Refining a minibinder against a DUF4258 protein

Our target was a bacterial DUF4258 domain-containing protein.

Target sequence: MLGSRGDNKPEVIEMVISKPAHTEMQSDGRVRKWAEIREEGKYLRVILLSDGETVHNAFFDRDFKKEV

Starting minibinder: QLPPFSAEFLRTLQYTIDYIRRRAERKKGKARAYLFDPETGYWYEIEYDANTGQLIIRRLKRPPPGFDPDAERLYRRALLRRLLAQ

Structure prediction before any mutation:
Amino acid sequence: MLGSRGDNKPEVIEMVISKPAHTEMQSDGRVRKWAEIREEGKYLRVILLSDGETVHNAFFDRDFKKEV
Amino acid sequence: QLPPFSAEFLRTLQYTIDYIRRRAERKKGKARAYLFDPETGYWYEIEYDANTGQLIIRRLKRPPPGFDPDAERLYRRALLRRLLAQ
């Protein structure tokens, strides 16, 4: 009964990439994505290389203002 | 040897390891990522190889190529602190 179905929890960084609250393109073709991490009560900012998948830093961005 | 990481950096590191492990397994190869720790001022390269199961975390002597202005500012500040402490 305890399910093996759907047991893989969504991966945090995949969630930021797929459902960002905000996205910005950098001049070098890299992309910044932010999403709130509910367990932390903070926004995580991820920078992706131009392939859209390789993480080039992720950190909790205390200065992010979601209303922008 | 790796320095003691802050709790916040450890959470980010754990998220990143989970991400690259899954990517490496999907492509049956290696995946890597780069993280900056603002407390120490060092960049780290994280690599997972799905074929061997090996995880490597390597402190970089210099920032990896690319632009992250928040990390660049903090890196320069941390570098200055280290030089002045010598």
């Amino acid at each position: 009964m305890l399910g093996s179905r759907g047991d893989n929890k969504p991966e945090v960084i995949e969630m930021v990439i797929s459902k960002p609250a905000h996205t910005e393109m950098q001049s070098d073709g890299r992309v910044r994505k932010w999403a709130e991490i509910r367990e932390e009560g903070k926004y995580l900012r991820v920078i992706l290389l131009s392939d859209g998948e390789t993480v080039h830093n992720a950190f909790f961005d205390r200065d992010f203002k979601k209303e922008v | 040897q790796l320095p003691p990481f802050s709790a916040e950096f450890l959470r980010t590191l754990q998220y990143t390891i989970d991400y690259i492990r899954r990517r490496a397994e999907r492509k049956k190869g290696k995946a890597r990522a780069y993280l900056f720790d603002p407390e120490t001022g060092y960049w780290y390269e994280i690599e997972y190889d799905a074929n061997t199961g090996q995880l490597i975390i390597r402190r970089l002597k210099r920032p990896p190529p690319g632009f992250d202005p928040d990390a660049e500012r903090l890196y320069r500040r941390a570098l200055l602190r280290r030089l002045l402490a010598q």

Every structure and binding effect here was predicted by computer, not measured in a laboratory.

Round one changed the binder's T to Q at position 12 and F to N at position 67, and the model suggested higher affinity. In the first helix, T12 had touched the target's A58. The longer glutamine also reached F59 and F60, hydrogen-bonding to the F60 backbone. In a binder loop, N67 gained a backbone hydrogen bond to target R30. Either mutation could have helped, and both were carried forward.

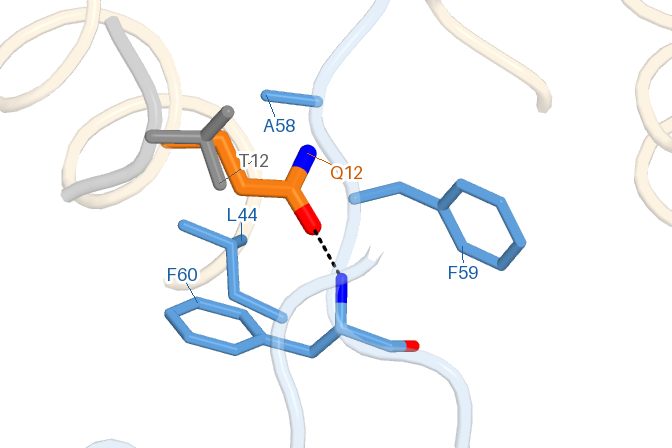
T to Q at position 12 near target A58, F59 and F60, with the old side chain gray, the new orange and target residues blue. Each close-up shows one of several predicted models, with close polar atoms joined by dashes; some don't hold up in repeat predictions, and the text doesn't count them.

Round two set P to E at position 69 and R to E at position 73 against the best design so far, and predicted binding was indistinguishable. Position 69 lost its contact with target Q26, and neither glutamate found a steady partner, so this part of the second helix seemed tolerant. Neither mutation was kept.

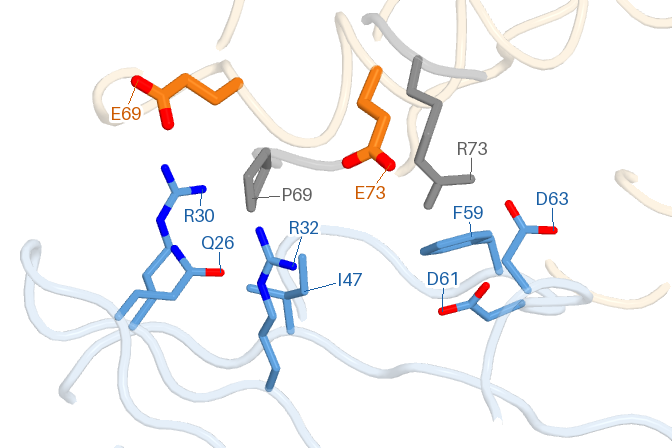
P to E at position 69 and R to E at position 73, near target Q26, R32 and D61.

In round three, L to V at position 35 with L to M at position 74 was likely a setback. Methionine preserved the contact with target F59, but valine only grazed N57 and A58, where leucine had rested. The backbone pairing of binder Y34 with target V55 also disappeared, so a shorter, branched side chain may have suited this strand poorly.

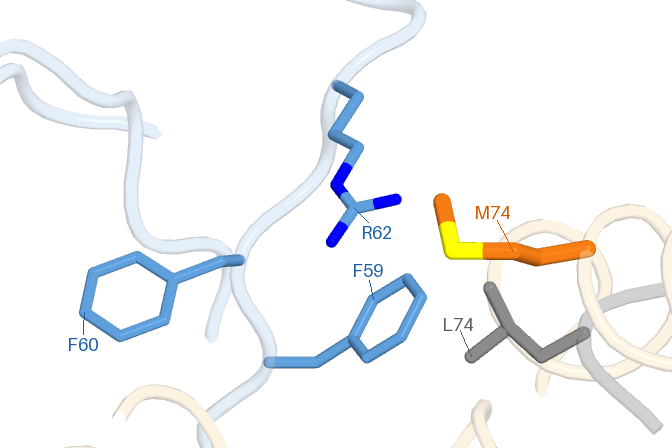
L to M at position 74, near target F59, F60 and R62.

With E to W at position 8 and L to T at position 35 introduced in round four, predicted affinity fell sharply. Tryptophan lay against target F59 and F60 but could not replace glutamate's salt bridges to K42 and R62. Threonine, like valine, scarcely reached the target strand. Both losses could have mattered.

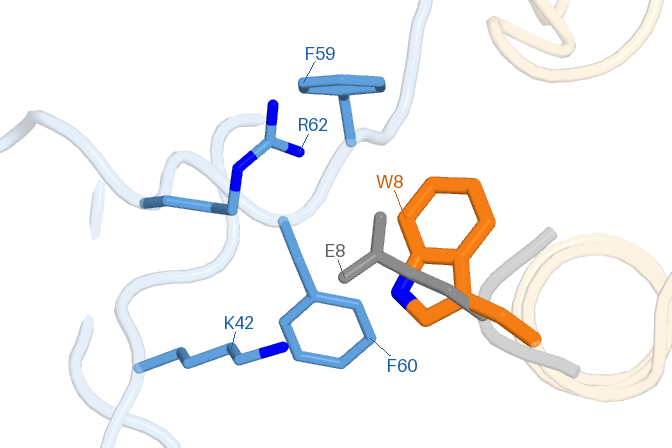
E to W at position 8, near target K42, F60 and R62.

Round five modified the binder through R to S at position 32 and F to S at position 36, and computed affinity held steady. Position 32 still only brushed target T54. S36 kept the backbone hydrogen bond to target N57, which needs no particular side chain, and added a side-chain bond without evident benefit. The pair was dropped.

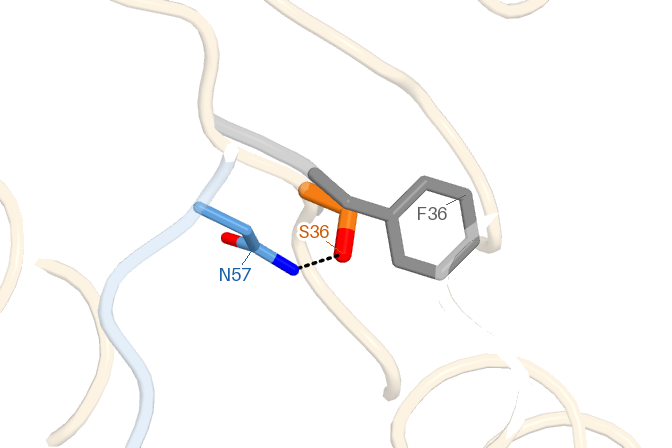
F to S at position 36, beside target N57.

Round six's binder, with Y to M at position 15 and W to Q at position 43, was a far weaker predicted hit. Methionine retained hydrophobic contact with target V12, I13 and F60 but lost tyrosine's hydrogen bond to E40. Glutamine hydrogen-bonded to target H56 and N57, perhaps a poor exchange for tryptophan's broad ring lying against them.

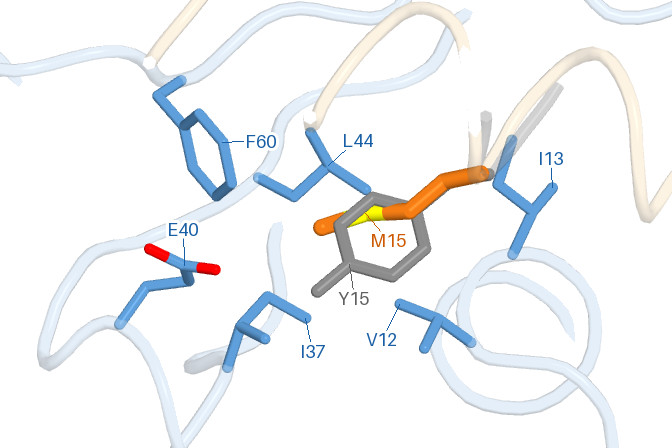
Y to M at position 15, near target V12, I13, E40 and F60.

For round seven, the model suggested that Q to I at position 12 and T to I at position 16 left affinity where it was. I12 gave up the hydrogen bond to target F60 but added contact with L44, possibly an even trade. Position 16 hardly touched the target before or after. The best design so far stood.

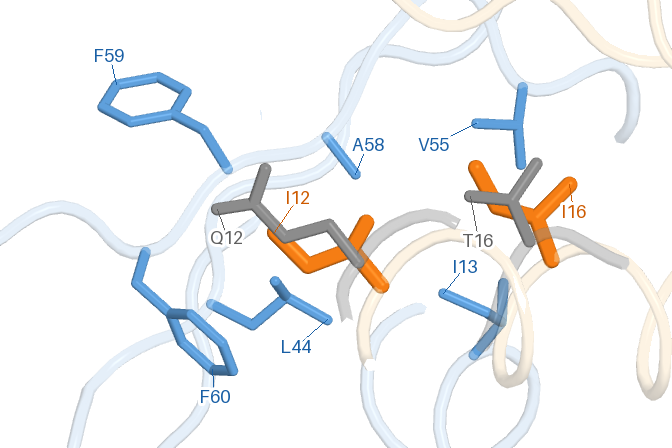
Q to I at position 12 and T to I at position 16, near target I13, L44, A58 and F60.

Round eight compared W to S at position 43 and P to Y at position 69 with that design, and modelled binding was far inferior. Y69 gained contacts with target E24 and R32, but the small serine lost hold of H56 and N57. As in round six, suspicion fell on the missing tryptophan.

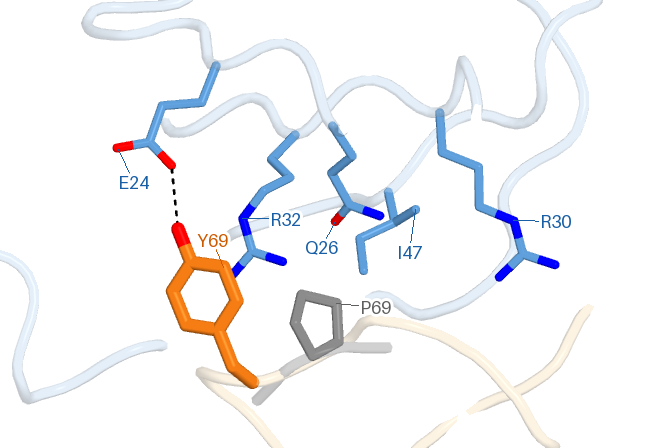
P to Y at position 69, near target E24, Q26 and R32.

In round nine, A to V at position 33 with R to K at position 77 was likely a large setback. Lysine did not maintain arginine's salt bridge to target D63. Valine touched target N57 as well as V55, while the binder's first helix lost contacts with the target's helix. Extra bulk at 33 may have shifted the fit.

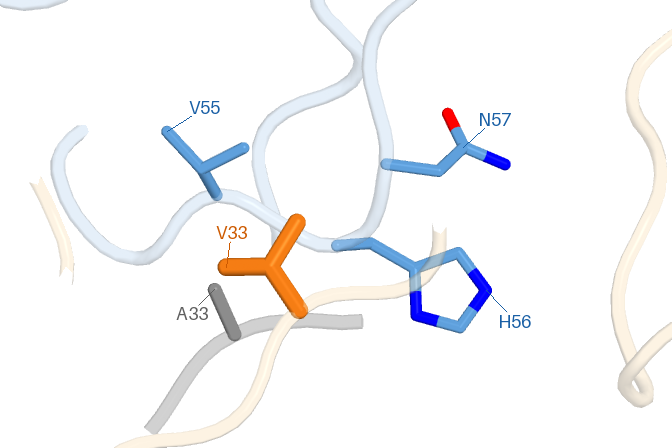
A to V at position 33, near target V55, H56 and N57.

With E to V at position 8 and D to F at position 68 in round ten, expected affinity dropped steeply. These hydrophobic replacements lost the salt bridges to target K42, R62 and R45, and F68 lay against target H56 instead of I47. Binder D68 had lost its contacts in round two without apparent cost, which hinted that position 8 mattered more.

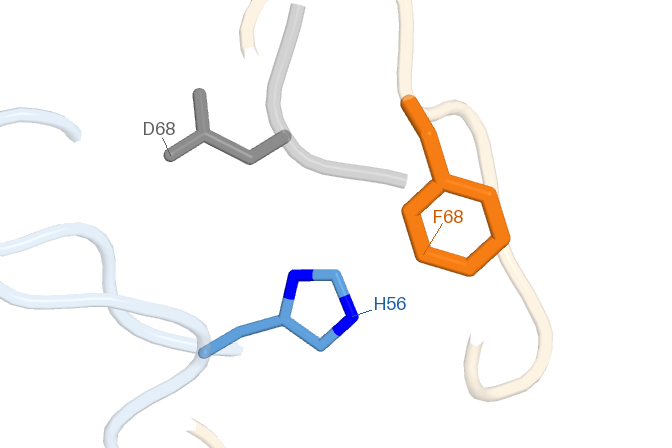
D to F at position 68 near target H56, with the old binder laid onto the new pose.

Round eleven altered the binder through Y to R at position 34 and L to Q at position 35, and predicted affinity rose. R34 preserved the backbone pairing with target V55 and N57 and the contact with H56, despite the nearby positive charge of target R30. Q35 rested against target N57 and A58 as leucine had, adding hydrogen bonds to N57 and the A58 backbone. Reach combined with a polar tip was a plausible explanation, though neither mutation was tested alone. Both joined the best design so far.

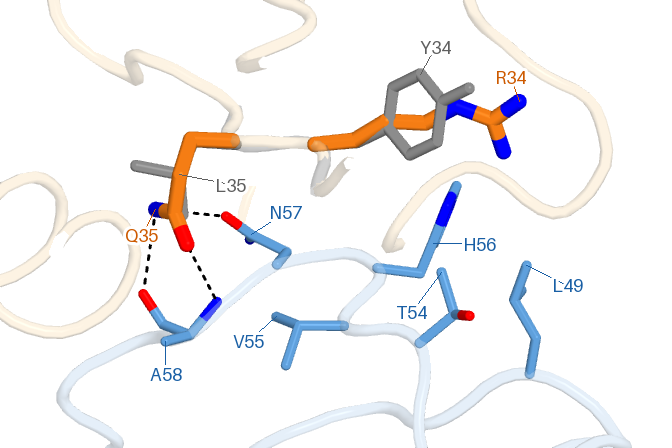
Y to R at position 34 and L to Q at position 35, along target V55 to A58.

Round twelve's binder, carrying Y to F at position 15 and T to S at position 40, was a weaker predicted hit. Phenylalanine still met target V12, I13 and F60 but, lacking the hydroxyl, lost E40. Binder position 40 had no steady contact either way, which pointed toward that missing hydrogen bond.

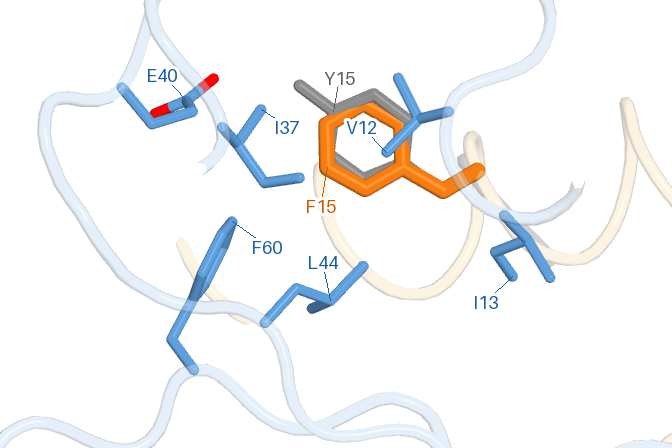
Y to F at position 15, near target V12, I13, E40 and F60.

In round thirteen, the model suggested that T to I at position 16 and G to M at position 66 lowered affinity. Position 66 stayed marginal to the interface. I16 now pressed against target I13, V55 and A58, which threonine had only skimmed, but binder Q12 lost target A58 and binder Q35 lost target N57. The isoleucine may have crowded these glutamines.

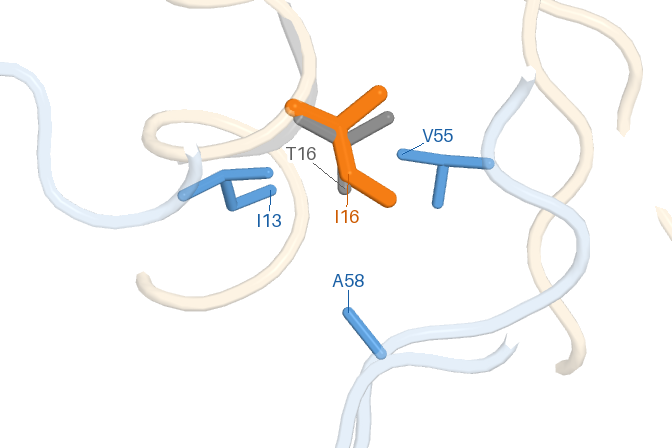
T to I at position 16, near target I13, V55 and A58.

Round fourteen set P to A at position 3 and T to I at position 16 against the best design so far, and computed binding was inferior. Neither residue at position 3 engaged the target. I16 made the same new contacts, and again binder Q12 left target A58 and binder Q35 lost its hydrogen bond to target N57. Crowding would also fit the neutral round seven, whose variant had neither glutamine.

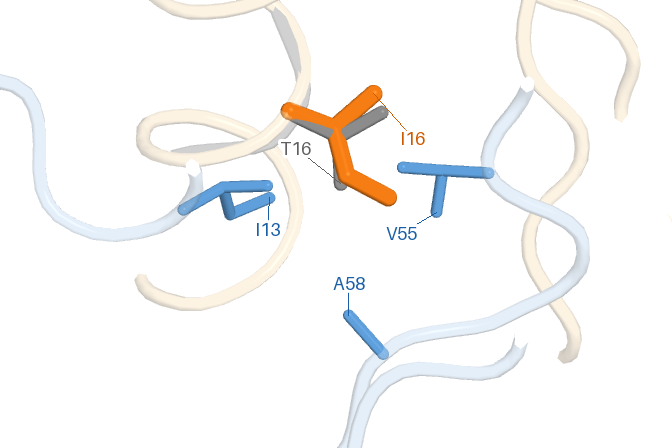
T to I at position 16, with target I13, V55 and A58.

In round fifteen, Y to F at position 15 with G to M at position 66 was likely a step backward. M66 merely grazed target R30, while binder D68 lost its grip on target R45 and I47. F15 added contact with target L44 but again lacked the hydrogen bond to E40.

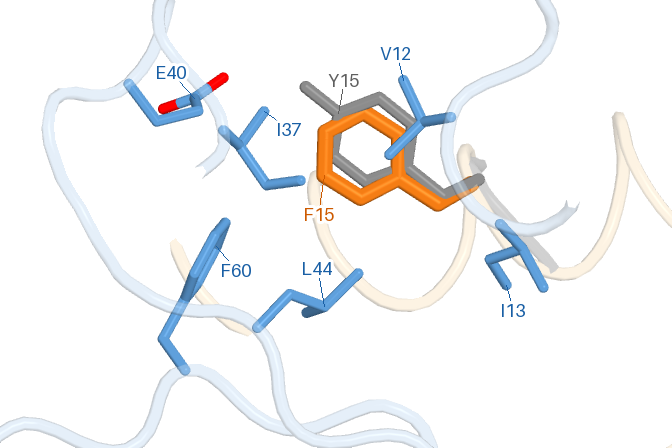
Y to F at position 15, near target E40, L44 and F60.

With A to P at position 33 and P to A at position 69 in round sixteen, predicted affinity plunged. The variant could not be placed reliably, so contacts could not explain the result. A33 had sat against target V55, whereas P69 had hardly touched the target. Proline, with its constrained backbone and missing amide hydrogen, may have disrupted the pairing strand.

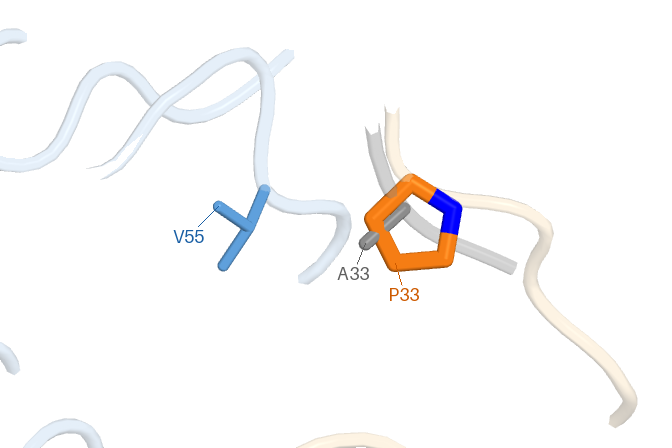
A to P at position 33 near target V55, with the variant laid onto the earlier design's pose.

Round seventeen combined Y to F at position 15 with T to I at position 16, and modelled affinity fell. F15 lost the hydrogen bond to target E40. I16 settled against target I13, V55 and A58, while binder Q12 and Q35 again gave up contacts. Added hydrophobic contact apparently did not repay the polar losses.

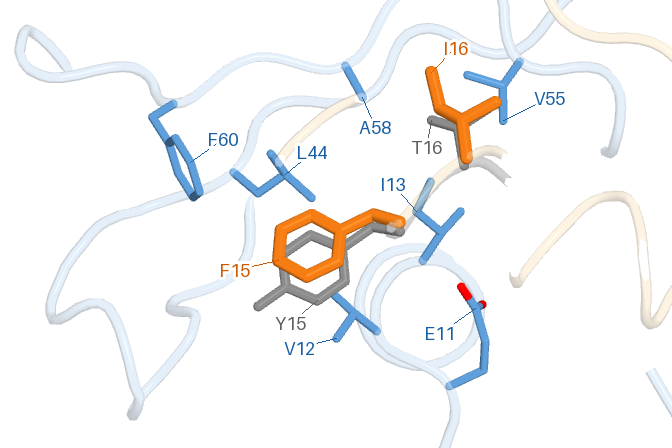
Y to F at position 15 and T to I at position 16, near target I13, V55, A58 and F60.

The best design overall came from round eleven. It carried Q12, R34, Q35 and N67, and was predicted to bind far better than the start.

Final sequence: QLPPFSAEFLRQLQYTIDYIRRRAERKKGKARARQFDPETGYWYEIEYDANTGQLIIRRLKRPPPGNDPDAERLYRRALLRRLLAQ

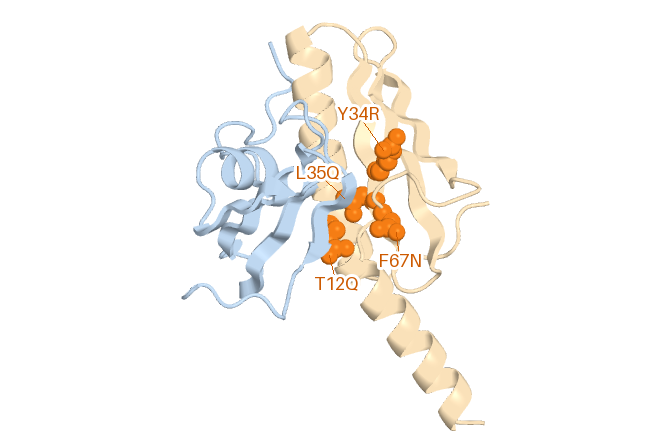
The final complex, with the target pale blue, the binder pale orange and side chains that differ from the start as orange spheres.

So what did this target want? The predictions favored a binder strand paired through position 34 with target V55 and N57, flanked by a small alanine at 33 and a long, hydrogen-bonding glutamine at 35, with the broad W43 covering target H56 and N57. On the binder's first helix, they favored an acid at 8 for target K42 and R62, a side chain at 12 reaching target F59 and F60, and tyrosine at 15 offering a ring to the hydrophobic patch and a hydroxyl to target E40. Binder Y19 also made extensive contact, though it was never varied.

Because mutations came in pairs, these individual preferences remained inferences. The predictions argued against hydrophobic replacements for binder E8 and D68 together, shrinking W43, removing the Y15 hydroxyl, valine or proline at 33, short branched residues at 35, and isoleucine at 16 alongside Q12 and Q35.